Researcher: The target is a GIY-YIG nuclease domain protein from a Nostoc cyanobacterium: MSAGIYMIKNKITGDCYVGKTEDLKSRWLTHKSALNRNIHANKLLQSDWNESGKDNFEYIILEKCIWHEIDNKENEHFTKHRPKYNIIKPLKRTNFIKAKNQYGRELILDLTSEEFKQFCKDERLSETIQLKLRKKNKTFNWNQWEFTTSIDQISH

The starting binder is a nanobody: QVQLQESGGGLVQPGGSLRLSCAASGDISSISQWGWYRQAPGHQRELVAVKKTDEEPRYTESVKGRFTISRDNARKMVYLQMNSLKPEDTAVYYCNARDSRRNGNYIEEQRYWGQGTQVTVSS

Computed backbone of the complex, before any changes:
Amino acid sequence: MSAGIYMIKNKITGDCYVGKTEDLKSRWLTHKSALNRNIHANKLLQSDWNESGKDNFEYIILEKCIWHEIDNKENEHFTKHRPKYNIIKPLKRTNFIKAKNQYGRELILDLTSEEFKQFCKDERLSETIQLKLRKKNKTFNWNQWEFTTSIDQISH
Amino acid sequence: QVQLQESGGGLVQPGGSLRLSCAASGDISSISQWGWYRQAPGHQRELVAVKKTDEEPRYTESVKGRFTISRDNARKMVYLQMNSLKPEDTAVYYCNARDSRRNGNYIEEQRYWGQGTQVTVSS
């Protein structure tokens, strides 16, 4: 096994993904399996894999290094290559939560809205609870509220 | 909001030429990348040509030397000049525009597509 920093490069666009791994040989196989099965967590890379064609991507070993150095080396390569695929905030509908009180009232709240800010003030939500509301796929109780996180926005 | 409309497709003999046009409307000032894609029956859509702001155009291998992407900013047009056409070039061709913005360590990308124009190369 050889640890290090690698690049997945779209040969046509020049766009790239930079990653770190404990095993440079096996890591490419893992990426290809996920990309070929259309289940890769990186949605932009997946989209371009499908649309640019898998034969237009290449795997490049940028640097072999020991695991202790891996984060520093990854940061160096991020700065040098500015990889488009790594730094993607997906467009997502997971900023919404459901809040249901003990009396059956339900609210759908956008965590980025002034309505949510006011709700936090009115209900005196602590910073700890506000951070917990940003976690994916959680249901938990706090005071009179049951919260469900990471819900899709329901269009009405 | 950006809207794209392709034109210039049609039937052409092998060895012939076509010029595809893509008319853009709306605010294109933030578009950083223009491209042409194509989709043949039974195949996935594939990238043909890409032009990033301030970079040389790039092409998939099968069209290098035959196809040329270009822009006319004053007319809000993107073109694909297709020469020495082959039956394998038969597809619906799509114009694509991308607005990619780096915001610190974050990239947000908006993609726009046209409706497509049919190119058929046959004798």

With residues numbered sequentially along each chain, how does it sit?

Modeller: All structures and binding outcomes here are computed predictions, not measurements. The binder's CDR2 meets the target around Ile12, Thr13 and Asp15. CDR3 spans a target helix carrying Leu44, Asp48 and Glu51, and a loop around Lys84. Binder framework residues Tyr37, Leu47 and Trp113 gather near that helix's end.

Researcher: What does Arg58Trp do?

Modeller: It is predicted to impair binding. In CDR2, Arg58 lies against target Ile12 and Thr13 and hydrogen-bonds to the Thr13 backbone. The mutant cannot be placed reliably, but a rigid indole may fit this loop less well than flexible arginine.

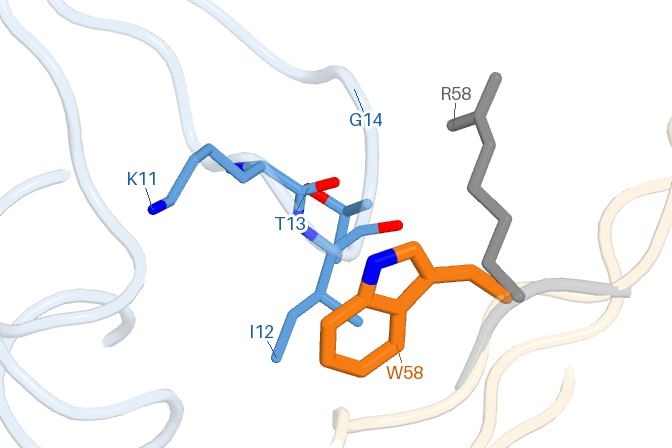
Arg58Trp is overlaid on the earlier pose near target Ile12 and Thr13, with the old side chain gray, the new orange and target residues blue. These views use one predicted model apiece and draw its polar contacts as dashes; some don't hold up in repeat predictions, and the text doesn't count them.

Researcher: And Tyr106Asn+Arg111Met, in CDR3?

Modeller: This mutant ranks worse than the incumbent, still the starting design. Tyr106 rests on target Ile88 and Lys89, while Arg111 forms salt bridges with target Asp48 and Glu51. The new pose is uncertain; losing either the ring or the charge could be responsible.

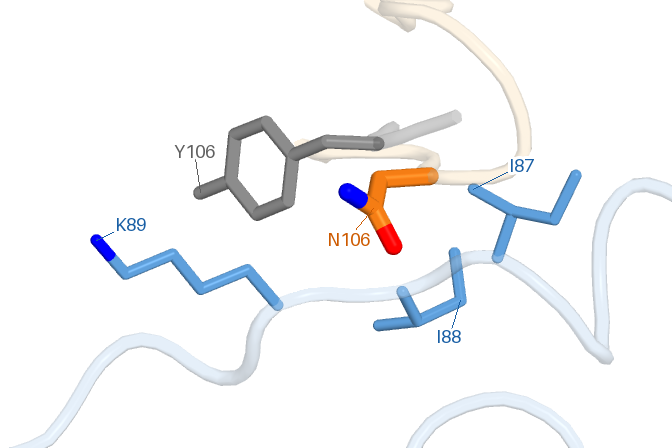
Tyr106Asn is overlaid on the earlier pose beside target Ile87, Ile88 and Lys89.

Researcher: How about Tyr59Asn+Arg98Phe+Tyr106Phe?

Modeller: The calculation disfavors it. CDR2's Tyr59 only grazes target Ile12, but CDR3's Arg98 pairs with target Asp48 and Glu51, which uncharged phenylalanine cannot do. That is a plausible cause, though three replacements and no dependable pose leave it open.

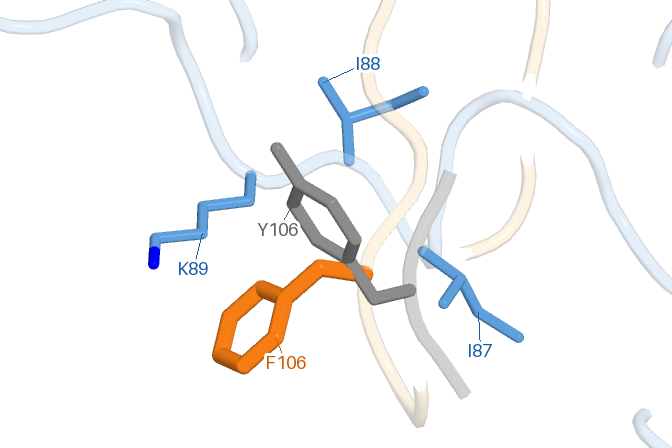
Tyr106Phe is superimposed on the earlier pose near target Ile87, Ile88 and Lys89.

Researcher: What happens with Lys52Arg in CDR2?

Modeller: Predicted affinity rises, making this the incumbent. Arginine keeps the salt bridge to target Asp15, though it loses lysine's Thr13 contacts and approaches the target's positive Lys84. Framework Gln44 gains hydrogen bonds to the target backbone at Trp49 and Asn50, so the benefit may partly lie elsewhere.

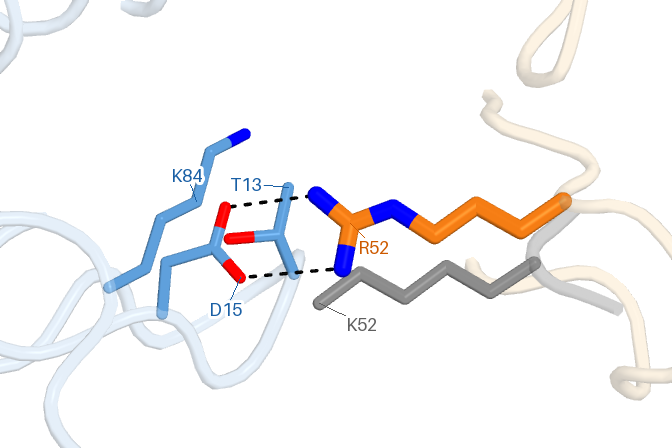
Lys52Arg is shown with target Thr13, Asp15 and Lys84.

Researcher: What about Arg98His+Arg111Asn?

Modeller: It ranks far worse. Both arginines pair with target Asp48 and Glu51, and the mutant has no trustworthy placement. Asparagine and mostly neutral histidine probably leave that acidic patch without partners.

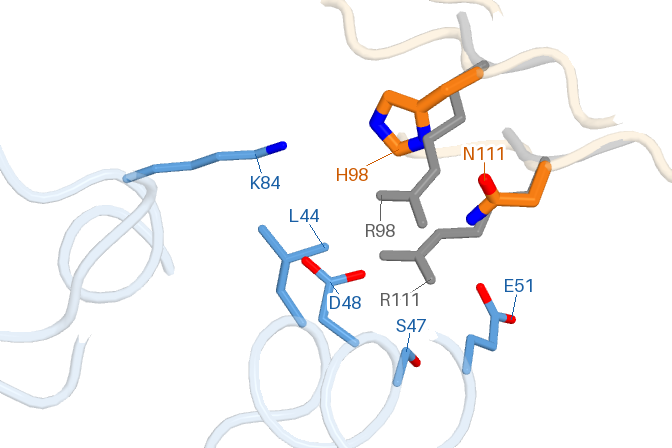
Arg98His+Arg111Asn is overlaid on the earlier pose near target Asp48, Glu51 and Lys84.

Researcher: And Ile107Trp+Arg111Asn?

Modeller: Predicted affinity falls sharply. CDR3's Ile107 nestles against target Lys84 and Ile87, where tryptophan may be too bulky, and position 111 again loses its charge. The pose is unresolved, and the two effects cannot be separated.

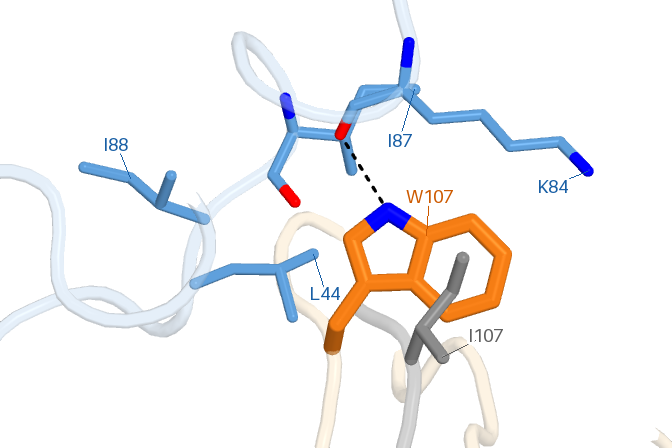
Ile107Trp appears with target Leu44, Lys84, Ile87 and Ile88.

Researcher: How does Tyr106Val fare?

Modeller: It ranks about the same, so the incumbent stays. Here Tyr106 only brushes target Ile87 and Ile88, whereas valine sits against Ile87. Binder Asn105 gains a backbone hydrogen bond with target Ile88, but binder Ile107 loses its contact with Ile87. The ring seems dispensable.

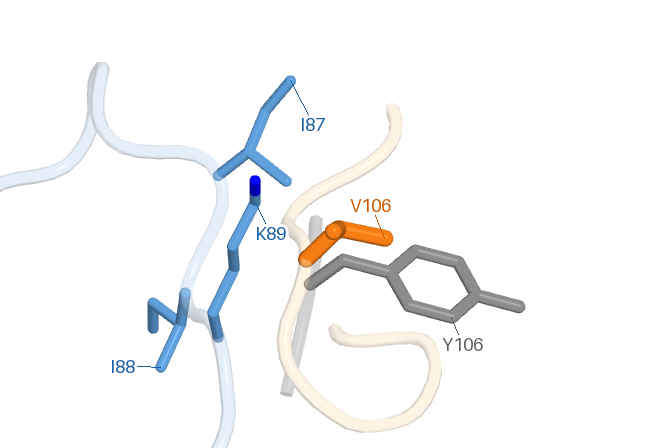
Tyr106Val is shown beside target Ile87, Ile88 and Lys89.

Researcher: And Gly104Asn?

Modeller: Predicted binding is essentially unchanged, and the mutant is set aside. Neither residue makes a lasting target contact from this CDR3 position.

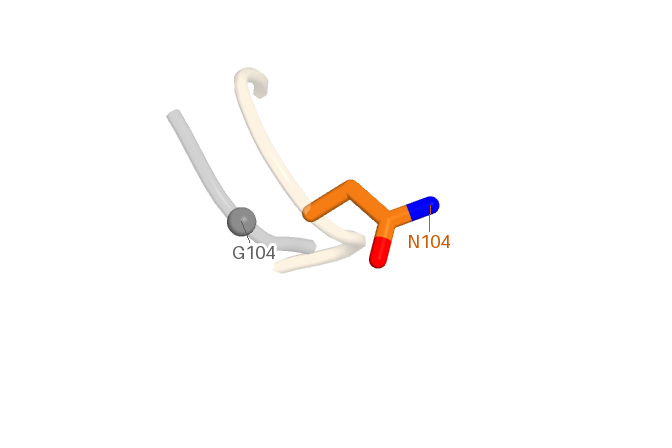
Gly104Asn is shown with no target residue close enough to draw.

Researcher: What about Gly104Asn+Tyr106Val+Ile107Thr?

Modeller: The calculation favors it, and it becomes the incumbent. Asn104 still has no steady contact, and Val106 meets target Ile87. Thr107 trades isoleucine's Ile87 contact for target Leu44, stays against target Lys84 and hydrogen-bonds to its backbone. CDR3's Arg102 also gains a bond to the target's Pro83 backbone. Threonine, branched like isoleucine but bearing a hydroxyl, is a likely contributor, since the other replacements are neutral singly. The three could still act together.

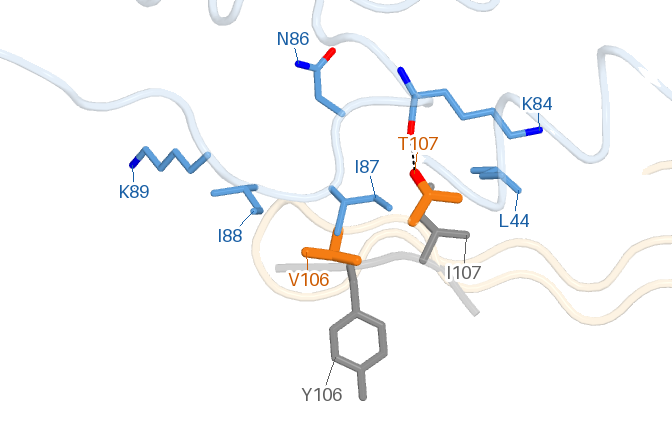
Tyr106Val+Ile107Thr appears with target Leu44, Lys84 and Ile87.

Researcher: What does Arg58Ser+Glu109Asp+Arg111Gln do?

Modeller: It is predicted to impair binding severely. Two interface arginines become shorter, neutral residues. CDR3's Glu109, which touches target Leu44 and forms a salt bridge with target Lys84, keeps its charge but loses reach. With no reliable pose, any of these could matter.

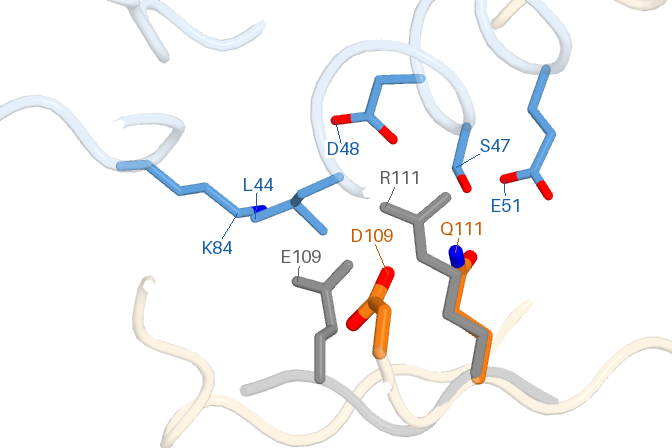
Glu109Asp+Arg111Gln is overlaid on the earlier pose near target Leu44, Asp48, Glu51 and Lys84.

Researcher: And Tyr59Leu+Asn105Gly?

Modeller: This ranks better and is carried forward as the incumbent. Leu59, like tyrosine, only skims target Ile12. In CDR3, Asn105's contacts with target Phe78 and Lys89 give way to a hydrogen bond between the backbones of Gly105 and target Ile88. Binder Arg102 now also reaches target Ile88 and the Asn86 backbone. Glycine's flexibility may help the loop settle, though neither replacement is seen alone.

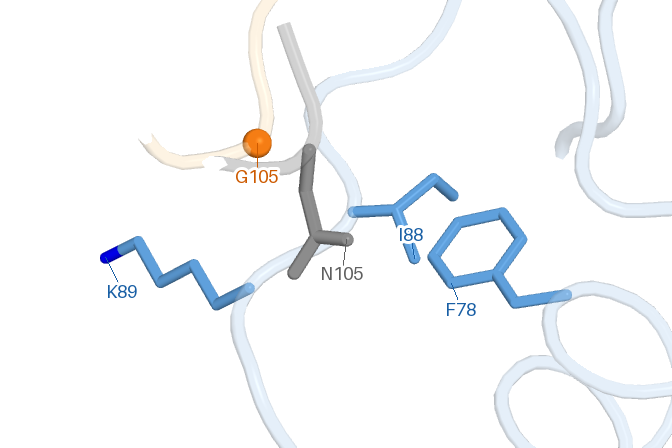
Asn105Gly is shown with target Phe78, Ile88 and Lys89.

Researcher: How about Arg52Lys+Arg102Ala?

Modeller: It is strongly disfavored by the calculation. Lysine could retain Arg52's pairing with target Asp15, but reverses an earlier gain. Alanine lacks the side chain with which Arg102 reaches the target loop. Both may hurt, but the mutant's contacts are uncertain.

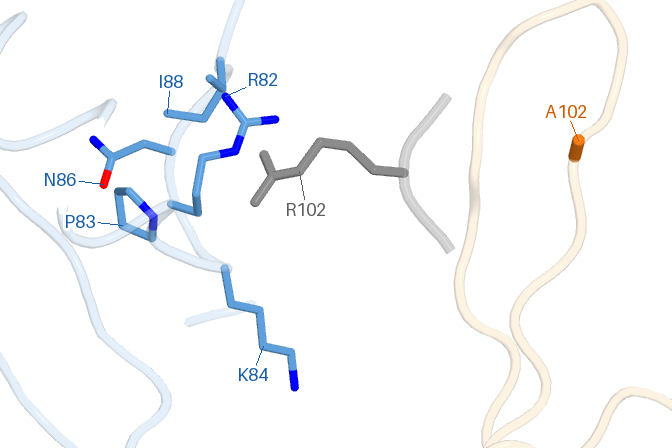
Arg102Ala is superimposed on the earlier pose near target Pro83, Asn86 and Ile88.

Researcher: What happens with Arg102Leu+Thr107Ile?

Modeller: Predicted affinity falls. Leu102 keeps none of arginine's contacts. Ile107 still touches target Leu44 and Lys84 but lacks threonine's hydrogen bond, and binder Arg52 loses its bond to target Thr13. This suggests that the target loop's backbone prefers hydrogen-bond donors to purely hydrophobic side chains, though the blame cannot be apportioned.

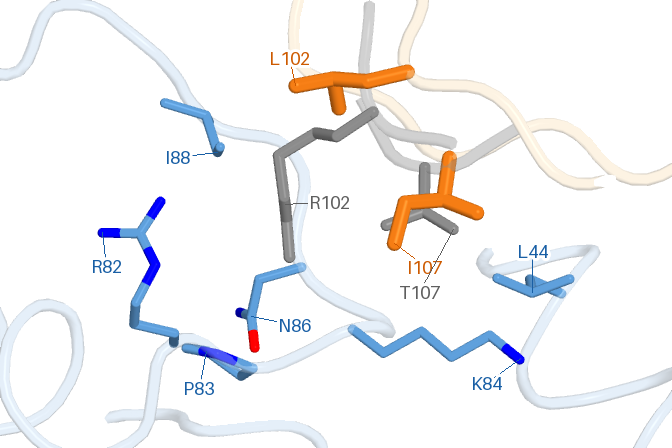
Arg102Leu+Thr107Ile appears with target Leu44, Pro83, Lys84 and Asn86.

Researcher: And Arg58Asn+Thr107Asn+Glu109Gln?

Modeller: The mutant ranks far worse, and its pose shifts. Asn58 bonds to the target backbone at Lys11 and Ile12 instead of Ile12 and Thr13. Binder positions 107 and 109 leave target Leu44 and Lys84 for target Glu106, which Asn107 grazes and whose backbone Gln109 bonds to. Binder Arg98 also loses its salt bridge with target Glu51. The new contacts apparently fail to compensate.

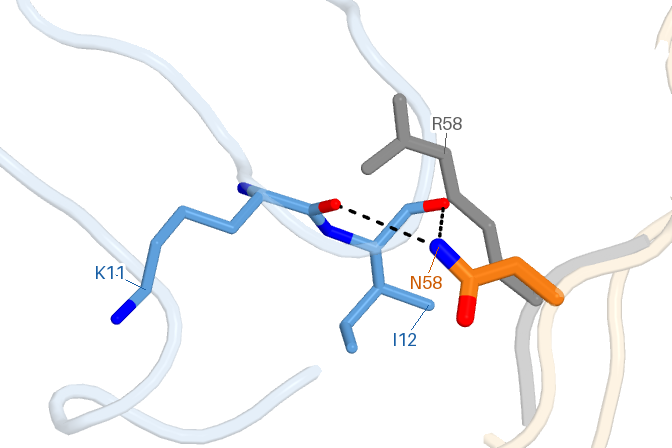
Arg58Asn is shown near target Lys11 and Ile12, with the old binder laid onto the new pose.

Researcher: What about Leu59Ile+Arg98Lys+Arg102Lys?

Modeller: Predicted affinity falls steeply. Leu59 has little target contact, and both lysines preserve charge, yet no convincing pose emerges. Arginine's broad guanidinium group can donate hydrogen bonds to separated partners, which lysine may fail to match at the acidic helix, the loop backbone or both.

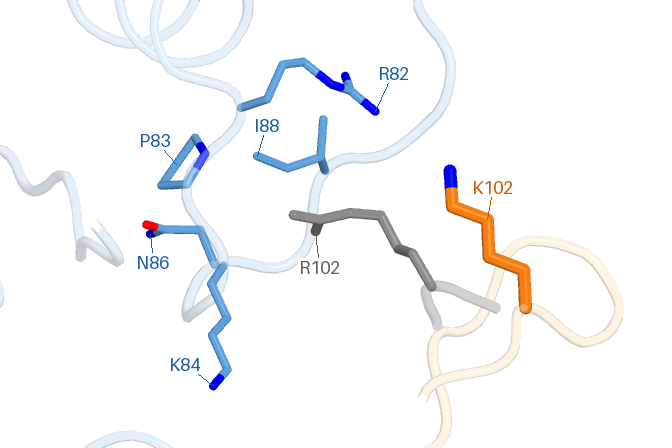
Arg102Lys is overlaid on the earlier pose beside target Pro83, Asn86 and Ile88.

Researcher: Which design is best overall?

Modeller: The one carrying Lys52Arg+Tyr59Leu+Gly104Asn+Asn105Gly+Tyr106Val+Ile107Thr. It ranks far better than the start, with moderate confidence in its predicted interface.

Its sequence is: QVQLQESGGGLVQPGGSLRLSCAASGDISSISQWGWYRQAPGHQRELVAVKRTDEEPRLTESVKGRFTISRDNARKMVYLQMNSLKPEDTAVYYCNARDSRRNNGVTEEQRYWGQGTQVTVSS

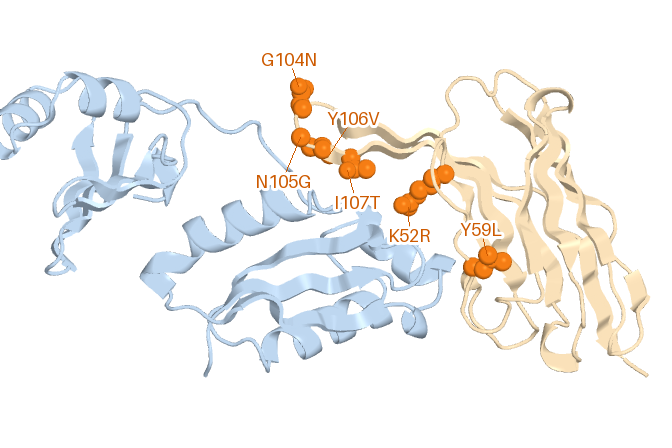
The whole final complex shows the target in pale blue, the binder in pale orange and side chains that differ from the start as orange spheres.

Researcher: So what does this target want from a binder?

Modeller: The predictions favor matched charges and hydrogen bonds to the target's loop backbones. That means binder arginines at 98 and 111 facing target Asp48 and Glu51, and glutamate at 109 facing target Lys84. Arginines at 52 and 58 suit the target stretch from Ile12 to Asp15.

Along the target loop from Pro83 to Ile88, the favored binder combination is a long donor in Arg102, flexible Gly105, compact hydrophobic Val106 and hydroxyl-bearing Thr107. Framework Tyr37, Gln44, Leu47, Thr60 and Trp113 add contacts, though no mutant probes them.

The predictions disfavor tryptophan at 58, and every mutant that removes an interface arginine, even for lysine. Most of those carry several replacements, so the case for keeping the arginines is firmer as a group than individually.